# A nanobody against a Legionella DUF4286 family protein

Target, a DUF4286 family protein from Legionella: MINQDNIIYEVNVCTHADIADEYYSWLREHTQQMLSFSGFKEVSILKEIKSDVKNLHYFTVHYYVESLHALEQYLSQHAEYMRAQALEKFSGQFTVSRRVFAVVYENRQ

Starting binder, a 113-residue nanobody: DVQLVESGGGLVQPGGSLRLSCAASESIIKHHIMAWYRQGPGEQRELVAVITSKDKPAYADSVKGRFTISRDNAKNMVYLLMSNLRPEDTAVYYCNRIRNEPWGQGTQVTVSS

Folding the sequences together gives this model.
Amino acid sequence: MINQDNIIYEVNVCTHADIADEYYSWLREHTQQMLSFSGFKEVSILKEIKSDVKNLHYFTVHYYVESLHALEQYLSQHAEYMRAQALEKFSGQFTVSRRVFAVVYENRQ
Amino acid sequence: DVQLVESGGGLVQPGGSLRLSCAASESIIKHHIMAWYRQGPGEQRELVAVITSKDKPAYADSVKGRFTISRDNAKNMVYLLMSNLRPEDTAVYYCNRIRNEPWGQGTQVTVSS
Repeated sequence: MINQDNIIYEVNVCTHADIADEYYSWLREHTQQMLSFSGFKEVSILKEIKSDVKNLHYFTVHYYVESLHALEQYLSQHAEYMRAQALEKFSGQFTVSRRVFAVVYENRQ
Repeated sequence: DVQLVESGGGLVQPGGSLRLSCAASESIIKHHIMAWYRQGPGEQRELVAVITSKDKPAYADSVKGRFTISRDNAKNMVYLLMSNLRPEDTAVYYCNRIRNEPWGQGTQVTVSS
């Protein structure tokens, strides 16, 4: 039986350097809005330390979601509208991919 | 359903030039950062060049100053103009959205005397 609690919703983004600062500023506000949805607990914005090509910036956003059900409610009820915000502002200047994980083990020291 | 079709590869002498072409749908080219990647014999696939829908390019250091990426929106094409080719540029070249899968068949570029 797969545990459907403790979910990571991962959003991977690539931008060109010419918009990277603007995109990051927007992303800070966007991720705060995401935390208002039921079951969304925390967010981490990660930036790849090394890029494969100078002037490309790679961000990864991890949303910590309490359950798969909560994520599915977001996807069915809100995701289209939230994704449209990025497309309206940055279409063609970023590329995005998404994955969903269940946390199966975690140990912090 | 949507094809990314690479063409224009071939055999060329060191110092020569080639132009690679990538045909794709308007929706892909208009809405994504487009990229050329290459994979040499026994090597990992590496990013070569990208271009945004606003015509902002970026290049790997190994090709900067020798390769030019461009796009033609009217024809839904992305191009890679390769100049001053070297034997180490020998590879299969792939067009794709940046960090996307799966990959097409690519187009072979061979730089040899």

The binder starts against target strand residues C14, T15, H16, L56, Y58 and T95, loop residues D52, V53 and S91 to F94, and the acidic E48. Numbering is sequential along each chain, not by antibody convention. All structures and binding effects here are computed, not measured. Each round makes replacements in the incumbent, the best binder so far.

## Round 1

Does I33M+S53N+I98A reduce affinity for the target? Yes, predicted affinity falls sharply. In the incumbent, I33 (CDR1) and I98 (CDR3) both pack against target C14, while S53 (CDR2) hydrogen-bonds to target G92. Alanine removes much of one hydrophobic side chain, but without a reliable pose, no single replacement can be blamed.

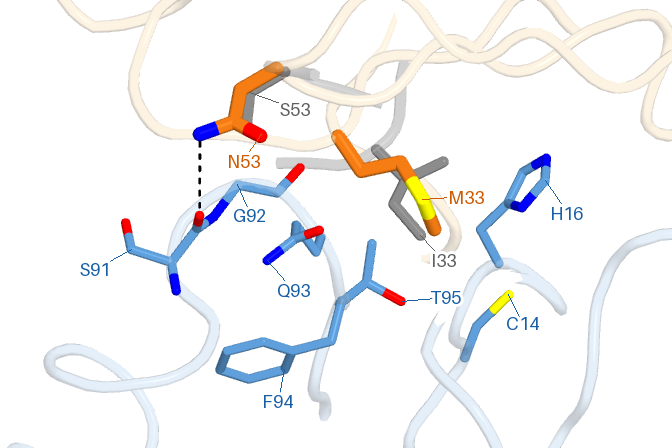
I33M and S53N near target C14 and G92 to T95, with old side chains gray, new ones orange and target residues blue. These views use one predicted model apiece and draw its polar contacts as dashes; only those that persist from model to model count as bonds in the text.

## Round 2

Does H32N+S53T+K56R disrupt association? Yes, modelled association is severely disrupted, and the pose becomes uncertain. The binder's H32 (CDR1) only grazes the target, S53 lies against target G92, and K56 (CDR2) rests on target H16. Threonine keeps a hydroxyl and arginine a positive charge, yet this combination is not tolerated.

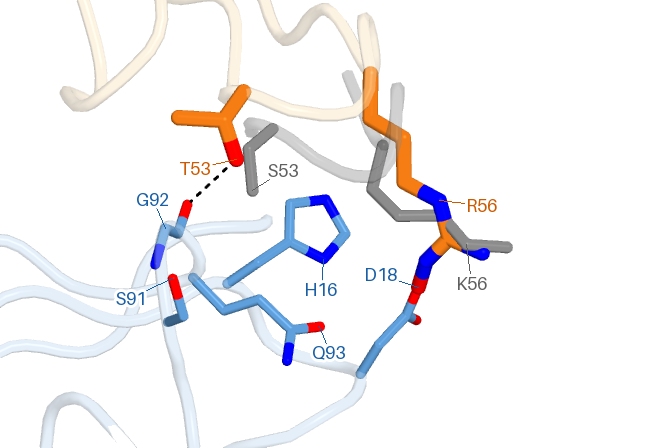
S53T and K56R with target H16, D18 and G92.

## Round 3

Suppose A58M+Y59F is introduced: what happens to binding? Predicted binding drops steeply. In CDR2, A58 packs against target L56, and Y59 brushes target V53 and K54. Methionine may crowd a space suited to alanine, though no dependable pose shows this.

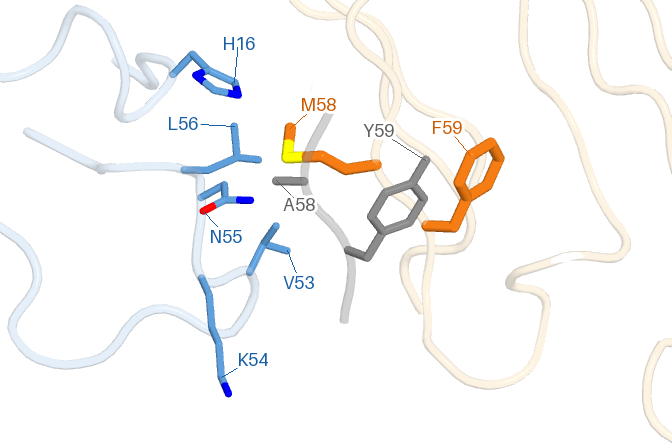
A58M and Y59F beside target V53, K54 and L56.

## Round 4

Does V50T undermine what the incumbent already does well? Yes, the prediction is far worse, with no convincing pose. V50 in CDR2 packs against target L56. Threonine has nearly the same shape but swaps a methyl for a hydroxyl, suggesting that this contact needs to stay nonpolar.

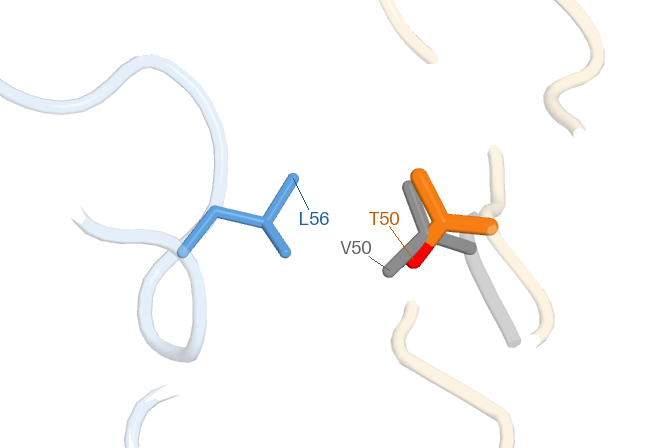
V50T next to target L56.

## Round 5

Does the K56S+A58H variant bind less or more avidly than the incumbent? Much less avidly, by prediction. Serine shortens the side chain lying on target H16, and histidine puts a polar ring beside target L56. Either could be costly; the complex is too uncertain to say.

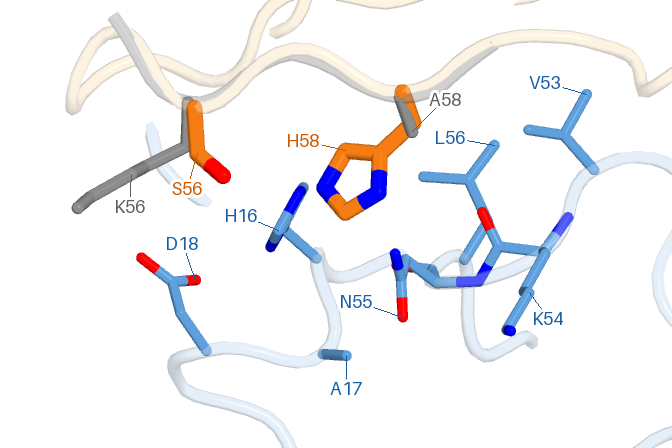
K56S and A58H near target H16 and L56, with the variant laid onto the earlier design's pose.

## Round 6

In which direction does K30R+T52W push binding? Far downward in the model, leaving no credible pose. K30 (CDR1) barely reaches target G92, whereas T52 (CDR2) packs against target H16. Tryptophan may be too bulky there, although it is not tested alone.

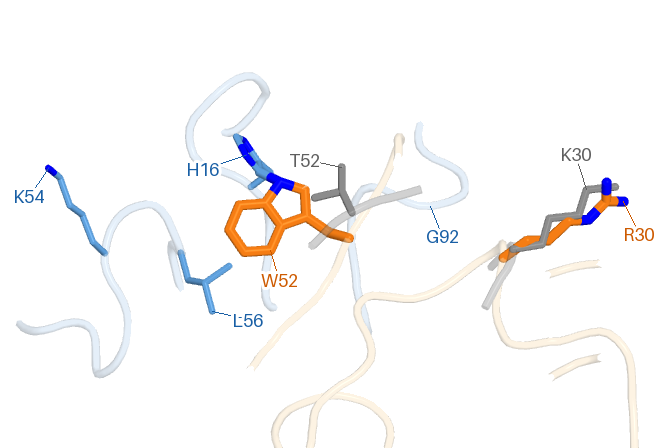
K30R and T52W with target H16, L56 and G92.

## Round 7

Does H31Y+H32N+N100Q reduce affinity? Yes, computed affinity decreases greatly. H31 (CDR1) hydrogen-bonds to target S91, H32 makes only glancing contact, and N100 (CDR3) has no lasting partner. Losing both histidines might unsettle CDR1, but the variant has no reliable pose to inspect.

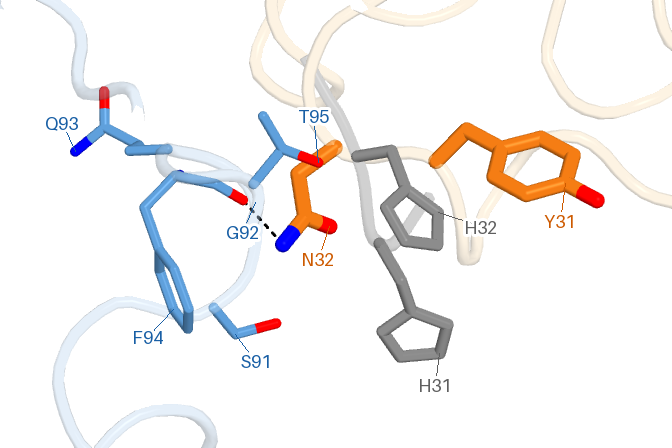
H31Y and H32N beside target S91 to T95.

## Round 8

Does P57V+Y59I disrupt association? No, predicted association is promoted, and this variant becomes the incumbent. In CDR2, V57 keeps proline's backbone hydrogen bond to target H16, and I59 still grazes target V53. The binder's I33 actually loses its packing on target T15 and its backbone bond to target T95, so contacts do not explain the gain. Removing proline's ring may let the backbone settle better.

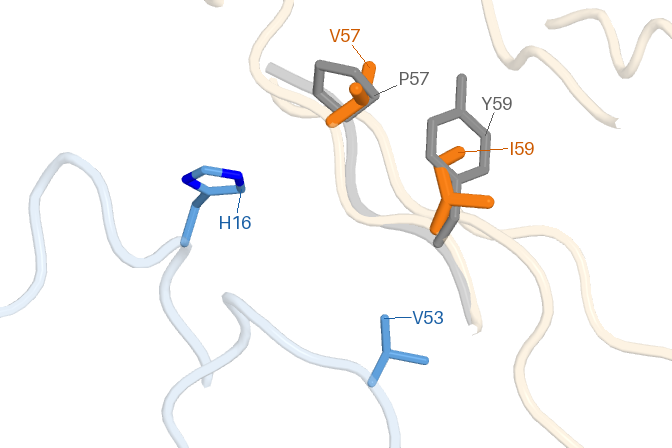
P57V and Y59I with target H16 and V53.

## Round 9

What happens to binding if A58G+R99K is introduced? Predicted binding decreases heavily, and no clear pose emerges. Glycine removes the methyl that touches target L56. In CDR3, lysine replaces an arginine that forms a salt bridge with target E48 and packs against target Y58. The two effects cannot be separated here.

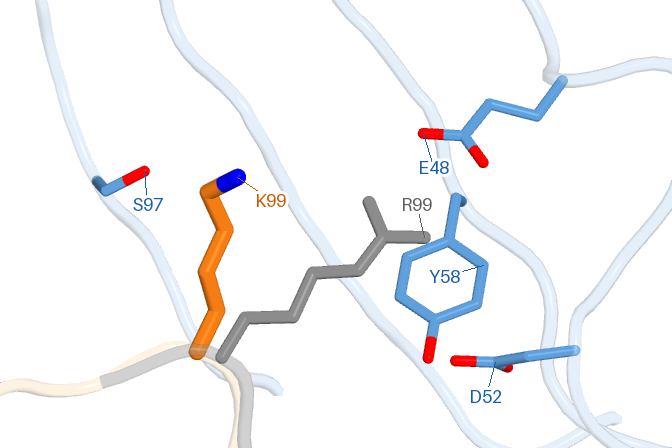
R99K near target E48, D52 and Y58, with the variant laid onto the earlier design's pose.

## Round 10

Does R99K alone undermine the incumbent's strengths? Yes, it is predicted to undermine them badly. Lysine still packs against target Y58 but loses the salt bridge to target E48, and the binder's framework L47 leaves target D52. Positive charge alone appears insufficient; arginine's longer reach and broad, flat tip may matter.

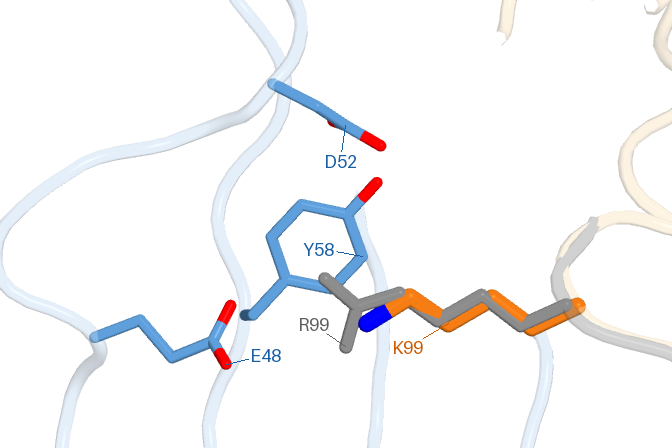
R99K with target E48, D52 and Y58.

## Round 11

Is the I33V variant a less or more avid binder? It is expected to be far less avid. Valine keeps isoleucine's packing on target Q93 and F94, and even adds packing and a backbone hydrogen bond with target T95. These contacts do not account for the loss, though a shorter side chain may fill the space less well.

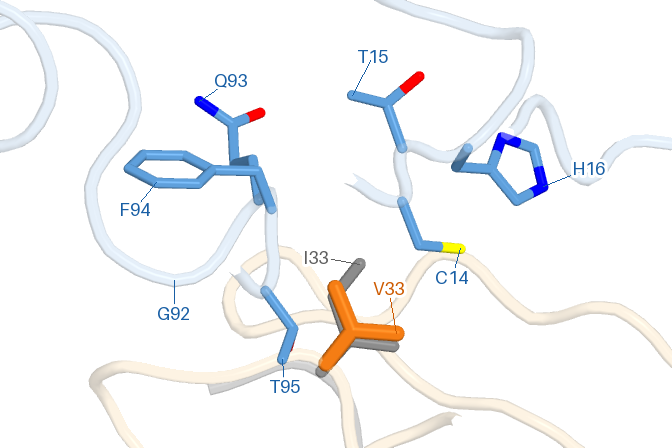
I33V among target C14, Q93, F94 and T95.

## Round 12

Which way does V50T+I59P+R99T push binding? Steeply downward, according to the prediction, with no trustworthy pose. V50T, already damaging alone, again puts a hydroxyl by target L56. Proline constrains the CDR2 backbone near target V53, and T99 cannot reproduce arginine's salt bridge to target E48.

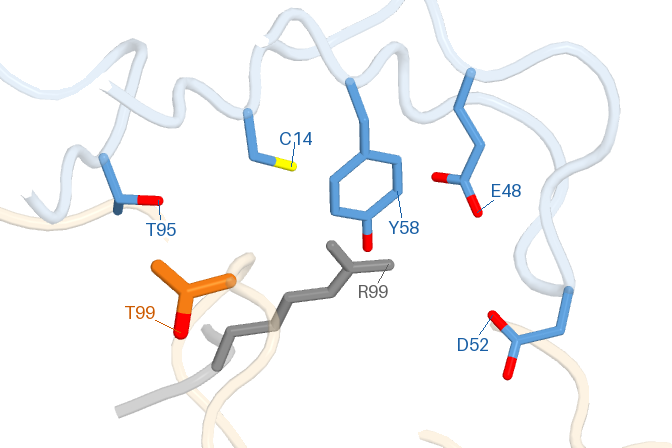
R99T with target E48, D52 and Y58.

## Round 13

Does S53W+K54Y+V57Y reduce affinity? Yes, modelled affinity falls a long way. In CDR2, W53 keeps the backbone bond to target G92 but loses serine's additional hydrogen bond. Y54 packs against target G92 as well as Q93, and Y57 retains the bond to target H16.

The binder's K56 and R99 gain salt bridges to target D18 and D52 respectively, and I33 regains its bond to target T95, while A58 comes off target L56. That lost packing may matter, but added contacts evidently do not guarantee a better design.

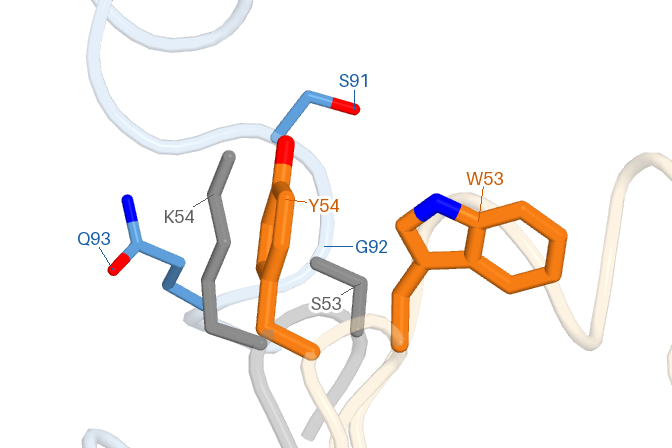
S53W and K54Y beside target S91, G92 and Q93.

## Round 14

Does K30L+H31Y+I33F disrupt association? Yes, predicted association weakens. F33 spreads beyond target Q93 and F94 to C14, T15, H16, L56 and T95. However, L30 and Y31 make no steady contact, so H31's bonds to target S91 and G92 disappear. The binder's S53 also loses its backbone-to-backbone bond with target G92. A loosened hold on this loop may outweigh the extra packing.

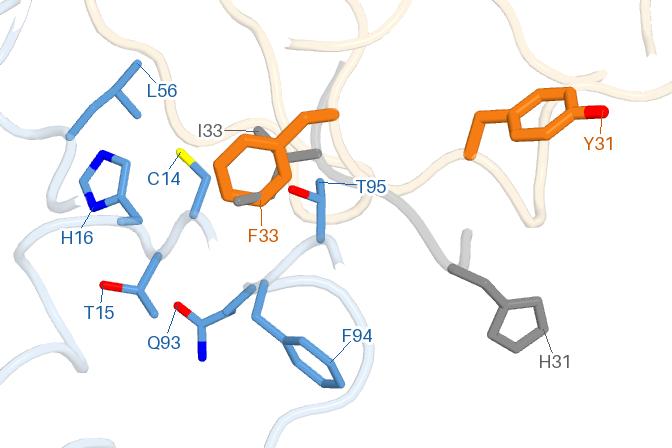
H31Y and I33F with target C14 to H16, L56 and Q93 to T95.

## Round 15

Suppose I33M is introduced alone: what happens to binding? Predicted binding increases, making this the incumbent. Methionine keeps the packing on target Q93 and F94 and adds target C14, T15 and T95. Its long, flexible side chain plausibly fits between these residues better than branched isoleucine or valine. The loss in round 1 therefore probably arose from its companion replacements.

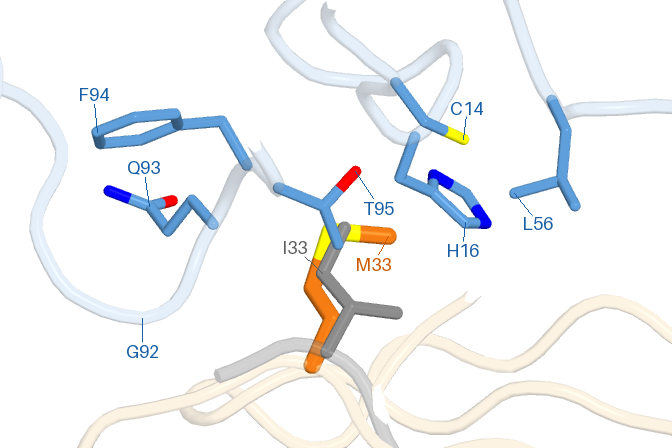
I33M among target C14, Q93, F94 and T95.

## Round 16

Does V50M+T52Q undermine what the incumbent does well? Yes, the computed result is much poorer, and the pose is unresolved. Both replacements lengthen compact CDR2 side chains, one against target L56 and the other against target H16. Crowding is a reasonable guess, though neither is isolated.

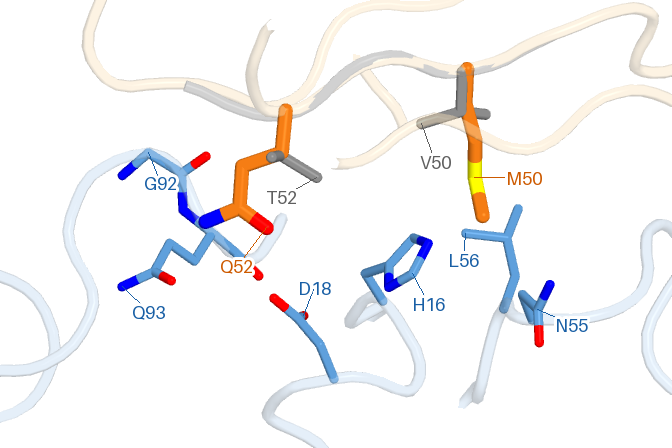
V50M and T52Q near target H16 and L56, with the variant laid onto the earlier design's pose.

## Round 17

Does the S53A+R99W+N100Q variant bind less or more avidly? More avidly, by prediction, and it becomes the incumbent. W99 gives up arginine's salt bridges to target E48 and D52, keeps target Y58, and adds target N12, V13, C14, T95, V96 and S97. Its broad ring seems well suited to lying across these strands.

Q100 hydrogen-bonds to the backbone of target V96, where asparagine had no steady contact. A53 loses serine's hydroxyl bond but keeps its backbone bond and packing with target G92. The binder's M33 also releases target T15 and T95. The gain belongs to the three replacements together.

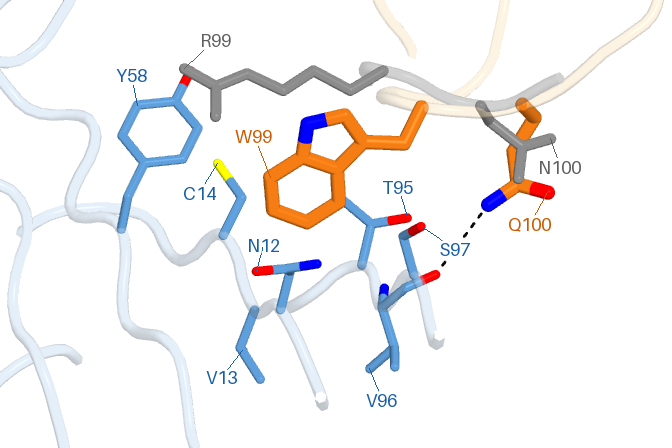
R99W and N100Q with target N12 to C14, Y58 and T95 to S97.

## What this target wants

The best design carries I33M+S53A+P57V+Y59I+R99W+N100Q. It is predicted to bind far better than the start, with a confidently modelled interface.

Final binder: DVQLVESGGGLVQPGGSLRLSCAASESIIKHHMMAWYRQGPGEQRELVAVITAKDKVAIADSVKGRFTISRDNAKNMVYLLMSNLRPEDTAVYYCNRIWQEPWGQGTQVTVSS

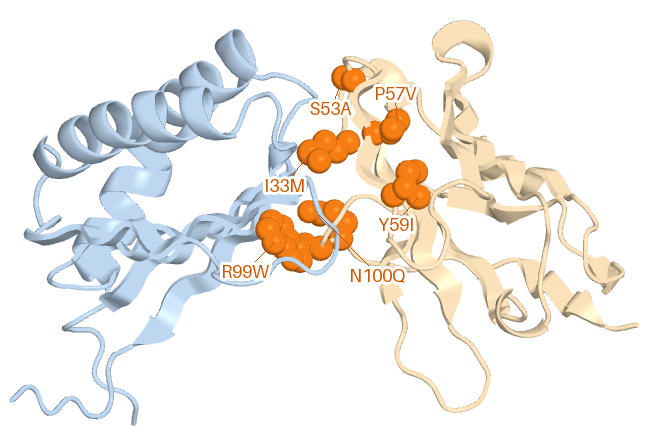
The final complex, with the target pale blue, the binder pale orange and side chains that differ from the start as orange spheres.

The predictions favor hydrophobic packing on the target's strands. Binder position 33 does best with flexible methionine against target C14, Q93 and F94. At binder position 99, the best design has a broad aromatic ring, flanked by I98 on target T95 and Q100 bonded to target V96. The salt bridges at 99 appear dispensable in that setting.

They also favor keeping the backbone hydrogen bonds from binder H31 and A53 to target G92, and from binder V57, introduced with I59, to target H16. Compact, nonpolar V50 and A58 suit target L56, while binder T52 and K56 cover target H16.

The replacements to avoid on single-change evidence are V50T, I33V and R99K, all seemingly conservative. More tentatively, since the evidence comes from combinations, the predictions disfavor replacing the binder's H31 or H32, or adding bulk at binder positions 50, 52, 53 and 58.